Designing a minibinder against DivK

The surface our binder covers is a largely nonpolar patch, formed by a helix and neighbouring strands and bordered by loops with polar and charged residues. It belongs to DivK, a bacterial cell cycle response regulator. The binder has 79 residues and meets this patch mainly through its second helix. All the structures and outcomes here are computed, and none has been measured.

The target sequence: MRKILVIEDNESNMKLASFLLENAGYLVLKATDAELGIELAIKEQPDLILMDVQLPGVDGLQATRVLKENPLTKQIHIIAMTALVMAGDREKIMDAGCNG

The starting binder: PSFWDFWAALRNGDDEEAREQLELLATVLAAVIFLEYGVDIDYDDFQEELLRRVEENASNPEEAYRIMRETARRFIERQ

Folding the sequences together gives this model.
Amino acid sequence: MRKILVIEDNESNMKLASFLLENAGYLVLKATDAELGIELAIKEQPDLILMDVQLPGVDGLQATRVLKENPLTKQIHIIAMTALVMAGDREKIMDAGCNG
Amino acid sequence: PSFWDFWAALRNGDDEEAREQLELLATVLAAVIFLEYGVDIDYDDFQEELLRRVEENASNPEEAYRIMRETARRFIERQ
């Protein structure tokens, strides 16, 4: 069963993403902050990570860089959840190593 | 929020809430497309087209689901 890690602090967003992914047949791993998300990525080795770039504290772009620098997680595909992306933000997201 | 919460926001003219929910849905769909087809679609283009098509064409949640799936198929076929 493919696993998707969702790193999102907003309960409503987490519920919606989880609902859709579970209905599509994926196992959803949930993290409400970047630190827990990084730990779960290492421990559970998900097939894909959805990263909220607007996390409180350590932002999602910084967490993405951490994951891409770690040999244990750098191969994992990361897609940014970008609720309010300005024109320059896409470049920052791609520079951090997000695959999408 | 469930899909019904998204639909309620769209119908009430709360564009910011509806846009946030649609962008989340588009991100989830893009993740599924990558896992099932191995295709990295242009997420900005996908999000913009998905929002436009749902806002212009859907009168109810079932139509919105159909349009979202059709939009995803069109982007997969462009690859």

Each step makes several mutations in the binder and compares the result with the template, our best design so far.

We begin with p.Pro1Leu/p.Gln21Arg/p.Glu23Thr/p.Phe34Tyr, and predicted binding is essentially unchanged. Tyr34 lies against the target's Leu48 and His77 just as phenylalanine did, so a ring with a hydroxyl seems tolerated. Leu1 reaches target Phe19 and Thr23 settles against target Thr82 and Ala83, but Arg21 loosens its hold on target Leu16, and the binder's Tyr43 leaves target Ile79. Gains and losses may cancel. We keep the starting design as the template.

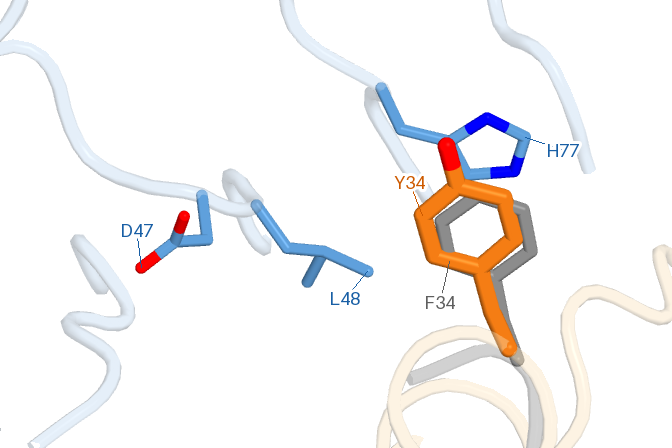
Here p.Phe34Tyr is seen beside target Asp47, Leu48 and His77, with the old side chain gray, the new one orange and the target's residues blue. The close-ups each come from a single predicted structure, whose polar contacts are dashed; a bond that most other predictions lack is treated as absent in the text.

Next comes p.Pro1Gln/p.Leu24Tyr/p.Thr27Leu/p.Phe34His, which ranks lower. The model cannot place this binder reliably, so we must reason from the old contacts. In the second helix, Leu24 fits among the target's Asn13, Leu16 and Met81, and Thr27 also leans on that methionine. Enlarging both may crowd the spot.

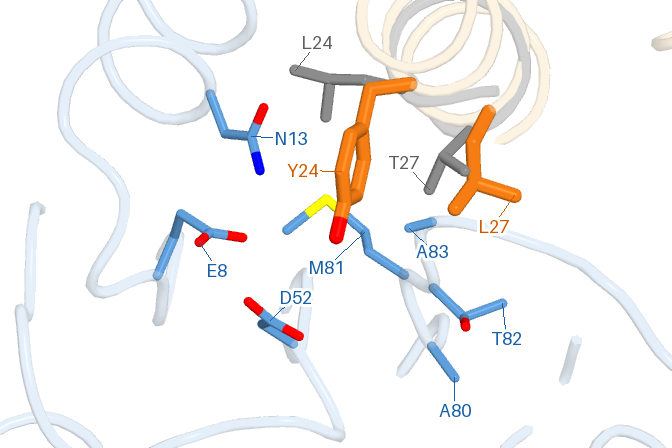
The mutations p.Leu24Tyr/p.Thr27Leu are shown near target Asn13, Ala80, Met81 and Thr82.

With p.Leu24Tyr/p.Thr27Arg/p.Asp44Gln, predicted binding is reduced, and again the placement is uncertain. Tyrosine at 24 recurs, now with a long, charged neighbour facing the target's Met81. Glutamine at 44, in the third helix, also gives up the aspartate's salt bridge to target Arg90. Any of these could contribute.

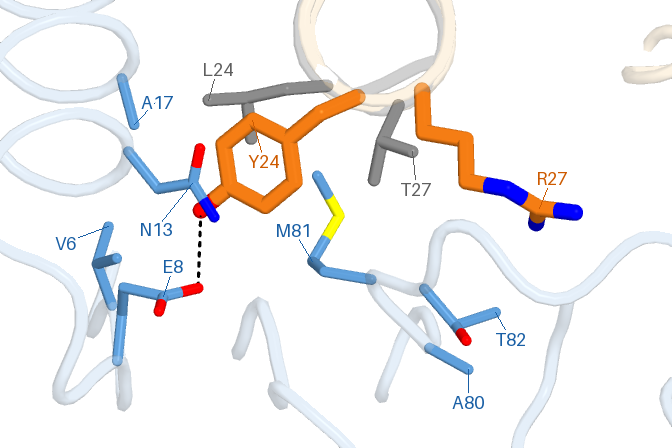
Target Asn13, Ala17 and Met81 are drawn around p.Leu24Tyr/p.Thr27Arg.

The set p.Glu23Leu/p.Val28Trp/p.Ala30Trp/p.Ala31Tyr ranks far lower and yields no dependable complex. In the template, Val28 sits against the target's Ala17, Leu20 and Leu21, Ala31 against its Leu48, and Ala30 just brushes its Ile79. Large rings are nonpolar enough for this surface, but they probably hold the helix away from it.

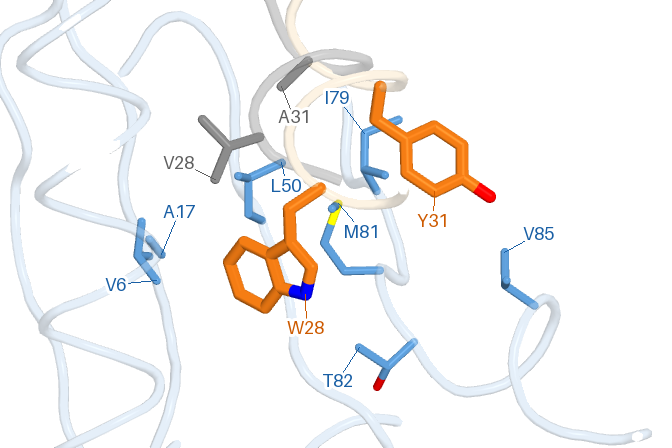
This view shows p.Val28Trp/p.Ala31Tyr with target Ala17, Leu50, Ile79 and Met81.

For p.Val28Lys/p.Phe34Met, predicted binding is greatly reduced, with no trustworthy structure to inspect. Lysine would bring a charge among the target leucines that valine touches, and burying a charge without a partner is costly. That is a plausible cause, although position 34 loses its ring at the same time.

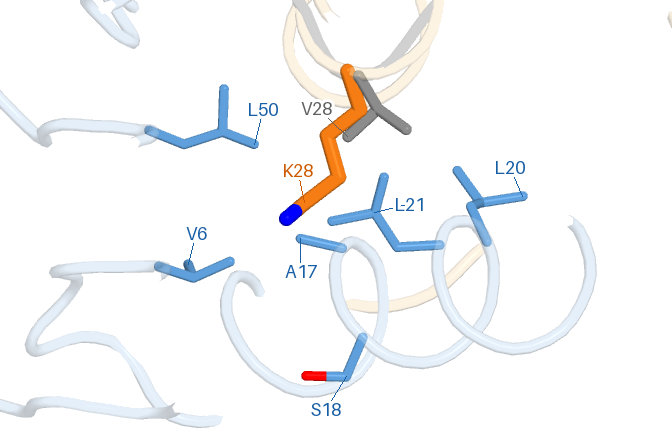
With the variant laid onto the template's pose, p.Val28Lys appears among target Ala17, Leu20, Leu21 and Leu50.

Now we make p.Ala30Trp/p.Glu36Leu/p.Tyr43Met, and the design ranks much lower. Its position on the target is unresolved. Leucine cannot make Glu36's hydrogen bond to the target's Tyr26, and methionine replaces the ring resting on target Ile79 and Gly100. Tryptophan at 30 has now appeared in two steep falls, though never alone.

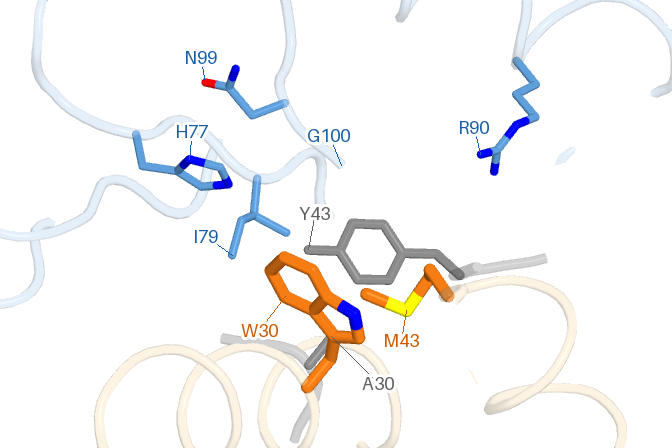
The mutations p.Tyr43Met/p.Ala30Trp are drawn with target His77, Ile79, Arg90 and Gly100.

After p.Pro1Arg/p.Leu35Gly, predicted binding is reduced, and the model settles on no clear arrangement. Pro1 only grazes the target. Leu35, however, nestles among the target's Ile4, Tyr26, Asp47 and Leu48, while its backbone hydrogen-bonds to target Arg2. Glycine removes that side-chain packing and tends to destabilize a helix, making it the likelier cause.

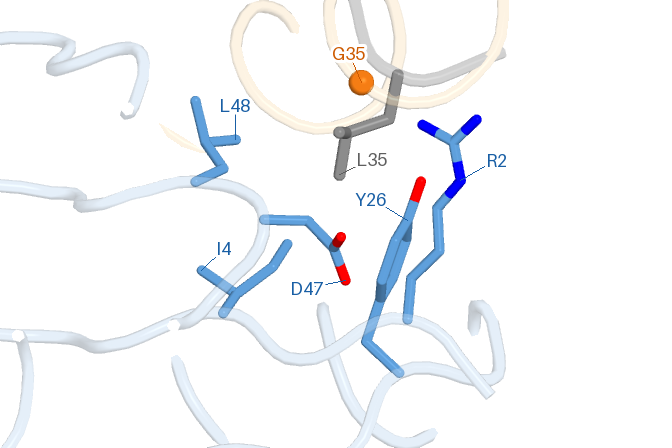
Target Arg2, Ile4, Tyr26, Asp47 and Leu48 surround p.Leu35Gly.

The pair p.Pro1Val/p.Leu35Gln also ranks lower, without a reliable placement. Glutamine suits a helix and is roughly leucine's size, but it offers a polar amide to the target's Ile4 and Leu48. This suggests that filling the space is insufficient, and that the side chain needs to be nonpolar.

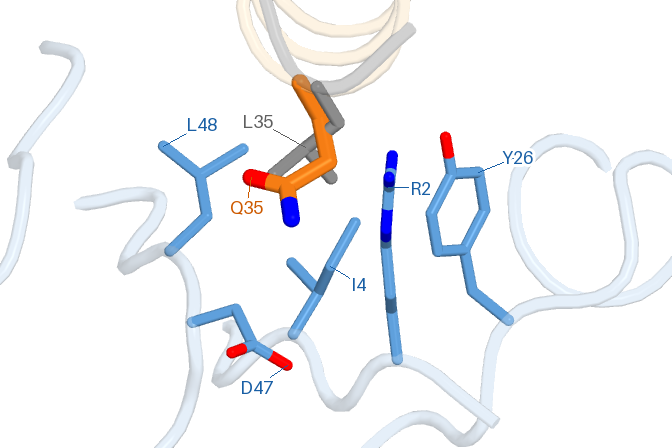
Here p.Leu35Gln is shown with target Arg2, Ile4, Tyr26, Asp47 and Leu48.

When we try p.Gln21Leu/p.Phe34Val/p.Leu35Ala, predicted binding is reduced. The docking is doubtful, so we cannot tell whether Leu21 keeps glutamine's contact with the target's Leu16. Valine and alanine are nonpolar but short, and shrinking both neighbours presumably leaves target Leu48 poorly covered.

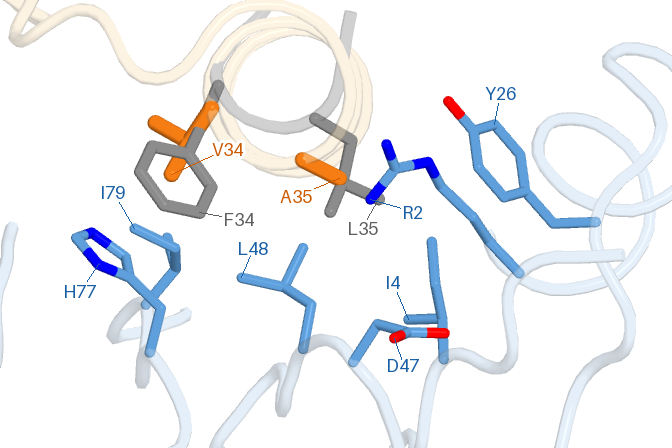
The mutations p.Leu35Ala/p.Phe34Val are seen near target Ile4, Tyr26, Leu48 and His77.

The variant p.Val32Phe/p.Tyr43Trp ranks below the template and has no convincing pose. Val32 only skims the target's Leu21 and Tyr26, which suggests some spare room, but perhaps too little for a rigid ring. Tryptophan likewise adds bulk beside target Ile79 and Gly100, and we cannot separate the two effects.

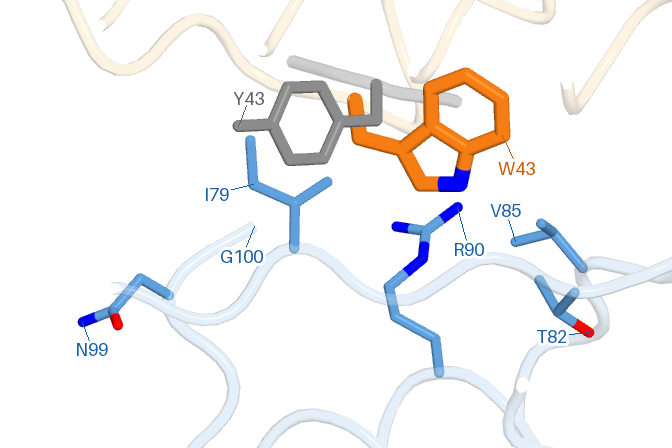
This close-up shows p.Tyr43Trp with target Ile79, Arg90, Asn99 and Gly100.

Predicted binding for p.Pro1Ser/p.Glu23Lys/p.Phe34Asn is reduced, and the complex is poorly defined. Pro1 and Glu23 make only glancing contact in the template, though lysine does reverse a charge. The clearer loss is probably at 34, where a small amide replaces the ring covering the target's Leu48 and His77.

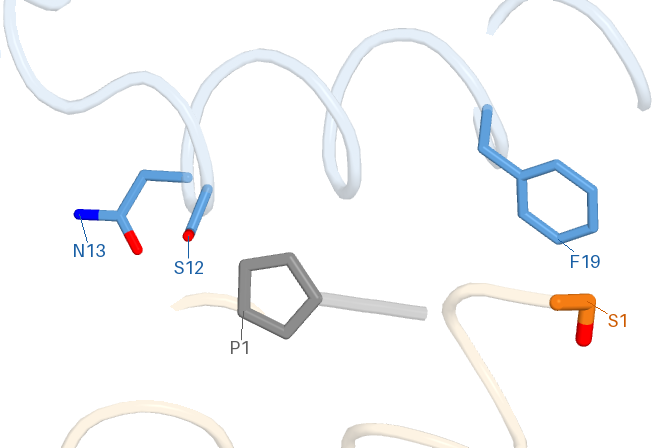
With the variant superimposed on the template's pose, p.Pro1Ser is drawn near target Ser12, Asn13 and Phe19.

With p.Phe34Arg/p.Tyr43His, the design ranks lower and cannot be placed with confidence. Arginine puts a charge beside the target's Leu48, and histidine offers its Ile79 a smaller, more polar ring. Only tyrosine has stood in for Phe34 without a drop, hinting that a large aromatic suits that position. The starting design is still our template.

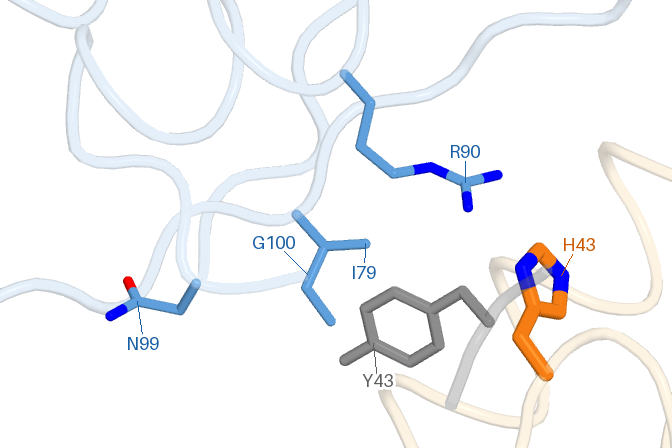
Target Ile79, Arg90, Asn99 and Gly100 are shown around p.Tyr43His.

Then comes p.Leu25Ile/p.Val32Ile, and predicted binding is improved. Ile25 keeps the contact with the target's Leu20 and adds its Leu16. Ile32, one carbon larger than valine, now rests firmly on target Leu21, Ala24 and Tyr26. The binder's Ser2 also gains target Leu16, while its Tyr43 leaves target Ile79 and Gly100. A closer fit along the target's helix apparently outweighs that loss. Both isoleucines go into the new template.

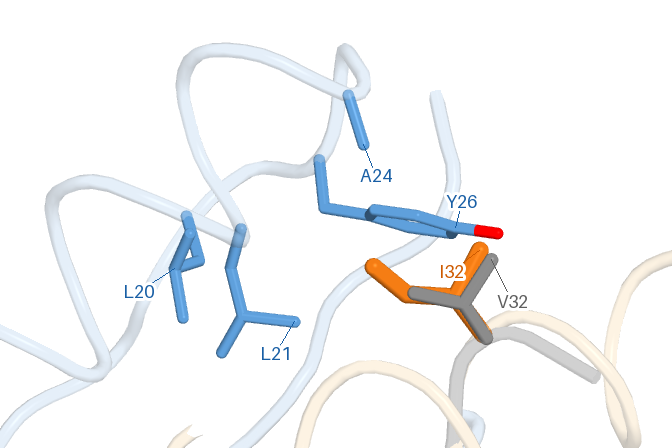
Here p.Val32Ile is drawn with target Leu20, Leu21, Ala24 and Tyr26.

On that template, p.Ser2Pro/p.Glu20Gln/p.Thr27Ala/p.Val28Ala ranks higher. Pro2 trades serine's hydrogen bond to the backbone of target Leu16 for packing across the target's Lys15, Leu16 and Phe19. Gln20, like the glutamate, hardly reaches target Ala83. Ala27 still meets target Met81, and Ala28 retains target Leu20 and Leu21 while giving up Ala17.

Elsewhere, the binder's Glu23 gains target Thr82, and its Asp40 hydrogen-bonds to target His77. Smaller side chains may let the helix sit closer, which would fit the earlier results with larger ones at 27 and 28. We carry all four mutations forward.

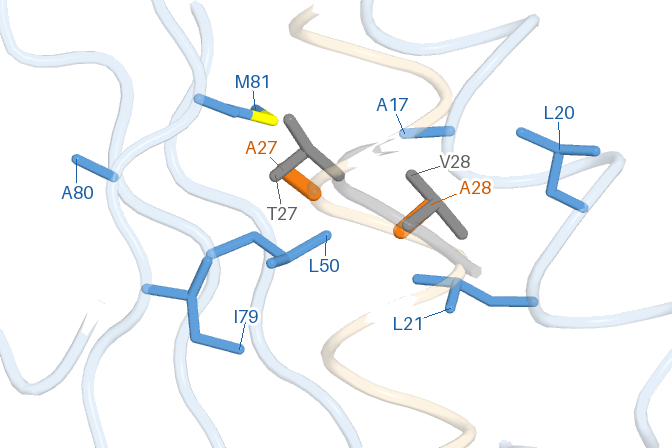
The mutations p.Val28Ala/p.Thr27Ala are shown with target Ala17, Leu20, Leu21 and Met81.

The combination p.Asp5Glu/p.Glu16Tyr/p.Arg19Glu/p.Glu36Leu reduces predicted binding. Glu5 gains a hydrogen bond to the target's Ser12, and the binder's Phe3 picks up target Leu20, while position 16 stays clear of the interface. However, Glu19 loses arginine's hydrogen bond to the backbone of target Leu84. Leu36 forfeits both a salt bridge to target Arg2 and the hydrogen bond to target Tyr26. Those polar losses likely dominate, and the template stands.

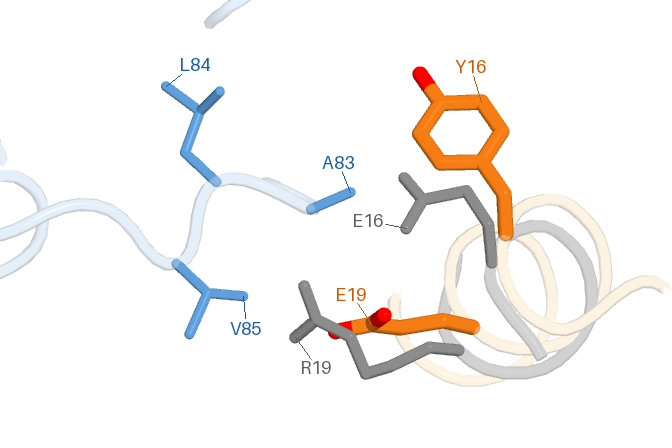
This view shows p.Arg19Glu/p.Glu16Tyr with target Ala83, Leu84 and Val85.

Our next pair, p.Ala31Val/p.Leu35Met, ranks lower. Val31 extends alanine's contact with the target's Leu48 to its Ile4, Leu21, Leu50 and Ile79. Met35 keeps the backbone hydrogen bond to target Arg2 but loses target Ile4 and Asp47. The binder's Glu23, Ala28 and Ile32 lose contacts too. Valine may wedge the helix outward, or methionine may fit less well. Either way, touching more residues at one position does not guarantee a better design, and we keep neither mutation.

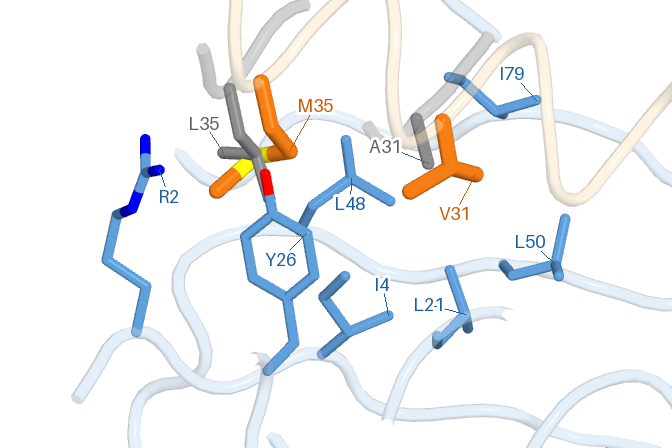
Target Arg2, Ile4, Leu21, Leu48 and Ile79 are drawn around p.Leu35Met/p.Ala31Val.

With p.Leu24Val/p.Asp40Glu/p.Tyr43His, predicted binding is improved. Val24 keeps the target's Asn13, Leu16 and Met81 and adds its Ala17, suggesting again that compact residues seat this helix well. In the loop, Glu40 rests on target His77 in place of aspartate's hydrogen bond. His43 packs against and hydrogen-bonds to target Arg90, which tyrosine was only grazing. The same histidine appeared in a lower-ranked design, so its partner mutations or the changed template evidently matter. This becomes the template.

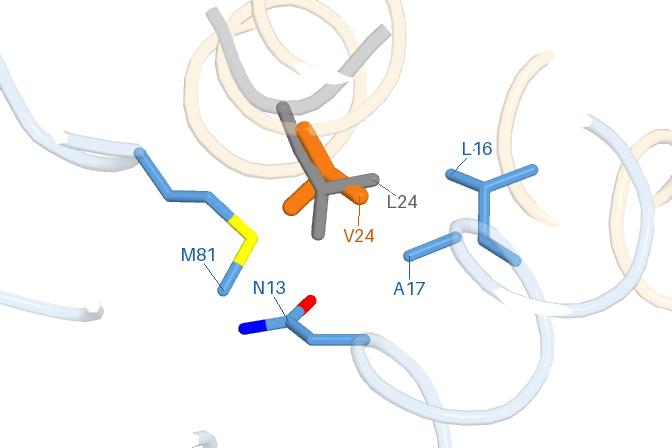
Here p.Leu24Val is seen among target Asn13, Leu16, Ala17 and Met81.

The mutations p.Gln21Tyr/p.Asp44Arg give a design that ranks far higher. Tyr21 spans the target's Ser12 and Leu16, where glutamine packed only on the leucine. Asp44 now has no salt bridge to lose, only a contact with target Leu84, and Arg44 makes no lasting contact at all.

Around them, the binder's Pro1 and Phe3 gain target Phe19, and its Met68 replaces its Tyr65 on target Leu20. Its Phe34 leaves target Leu48, and its Leu35 leaves target Asp47. Better coverage of the target's helix is a reasonable explanation, but the contacts leave arginine's share unexplained. We keep both mutations.

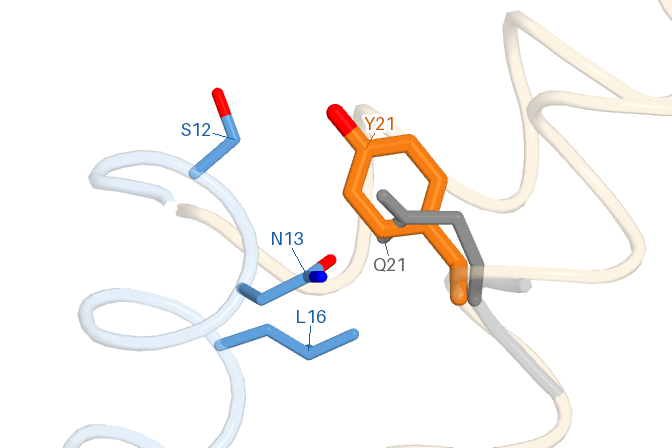
The mutation p.Gln21Tyr is shown beside target Ser12, Asn13 and Leu16.

That design is the best of the run, ranking far above the start with a confidently predicted interface.

Its sequence: PPFWDFWAALRNGDDEEARQYLEVIAAALAAIIFLEYGVEIDHRDFQEELLRRVEENASNPEEAYRIMRETARRFIERQ

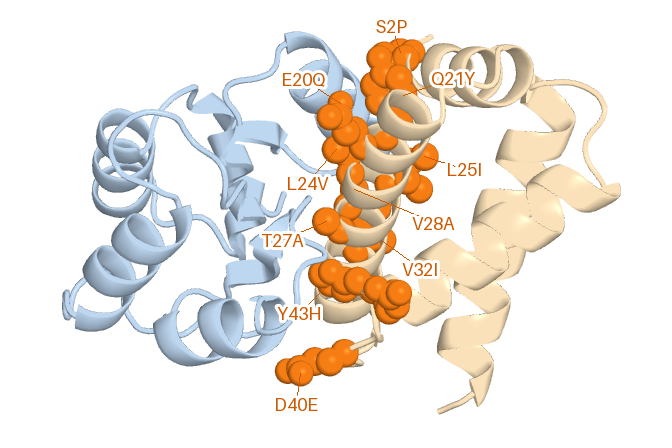
The whole final complex is shown with the target pale blue, the binder pale orange and the side chains that differ from the start as orange spheres.

So what does this target want? Bearing in mind that no mutation was tested alone, the predictions favor a close nonpolar fit over its Leu16, Leu20, Leu21, Leu48 and Met81. The binder's second helix supplies most of it, with compact valine at 24 and alanine at 27, 28 and 31, flanked by isoleucine at 25 and 32. Tyrosine at 21, together with Pro1, Pro2 and Phe3, covers the target's helix from Ser12 to Phe19.

At the other end, the predictions favor a large aromatic at binder position 34 beside target His77, leucine at 35 against target Ile4, Tyr26 and Leu48, and glutamate at 36 to pair with target Arg2 and Tyr26. They disfavor bulky side chains at 24, 27, 28, 30 and 31, a charge in the nonpolar centre, and small or polar replacements at 34 and 35.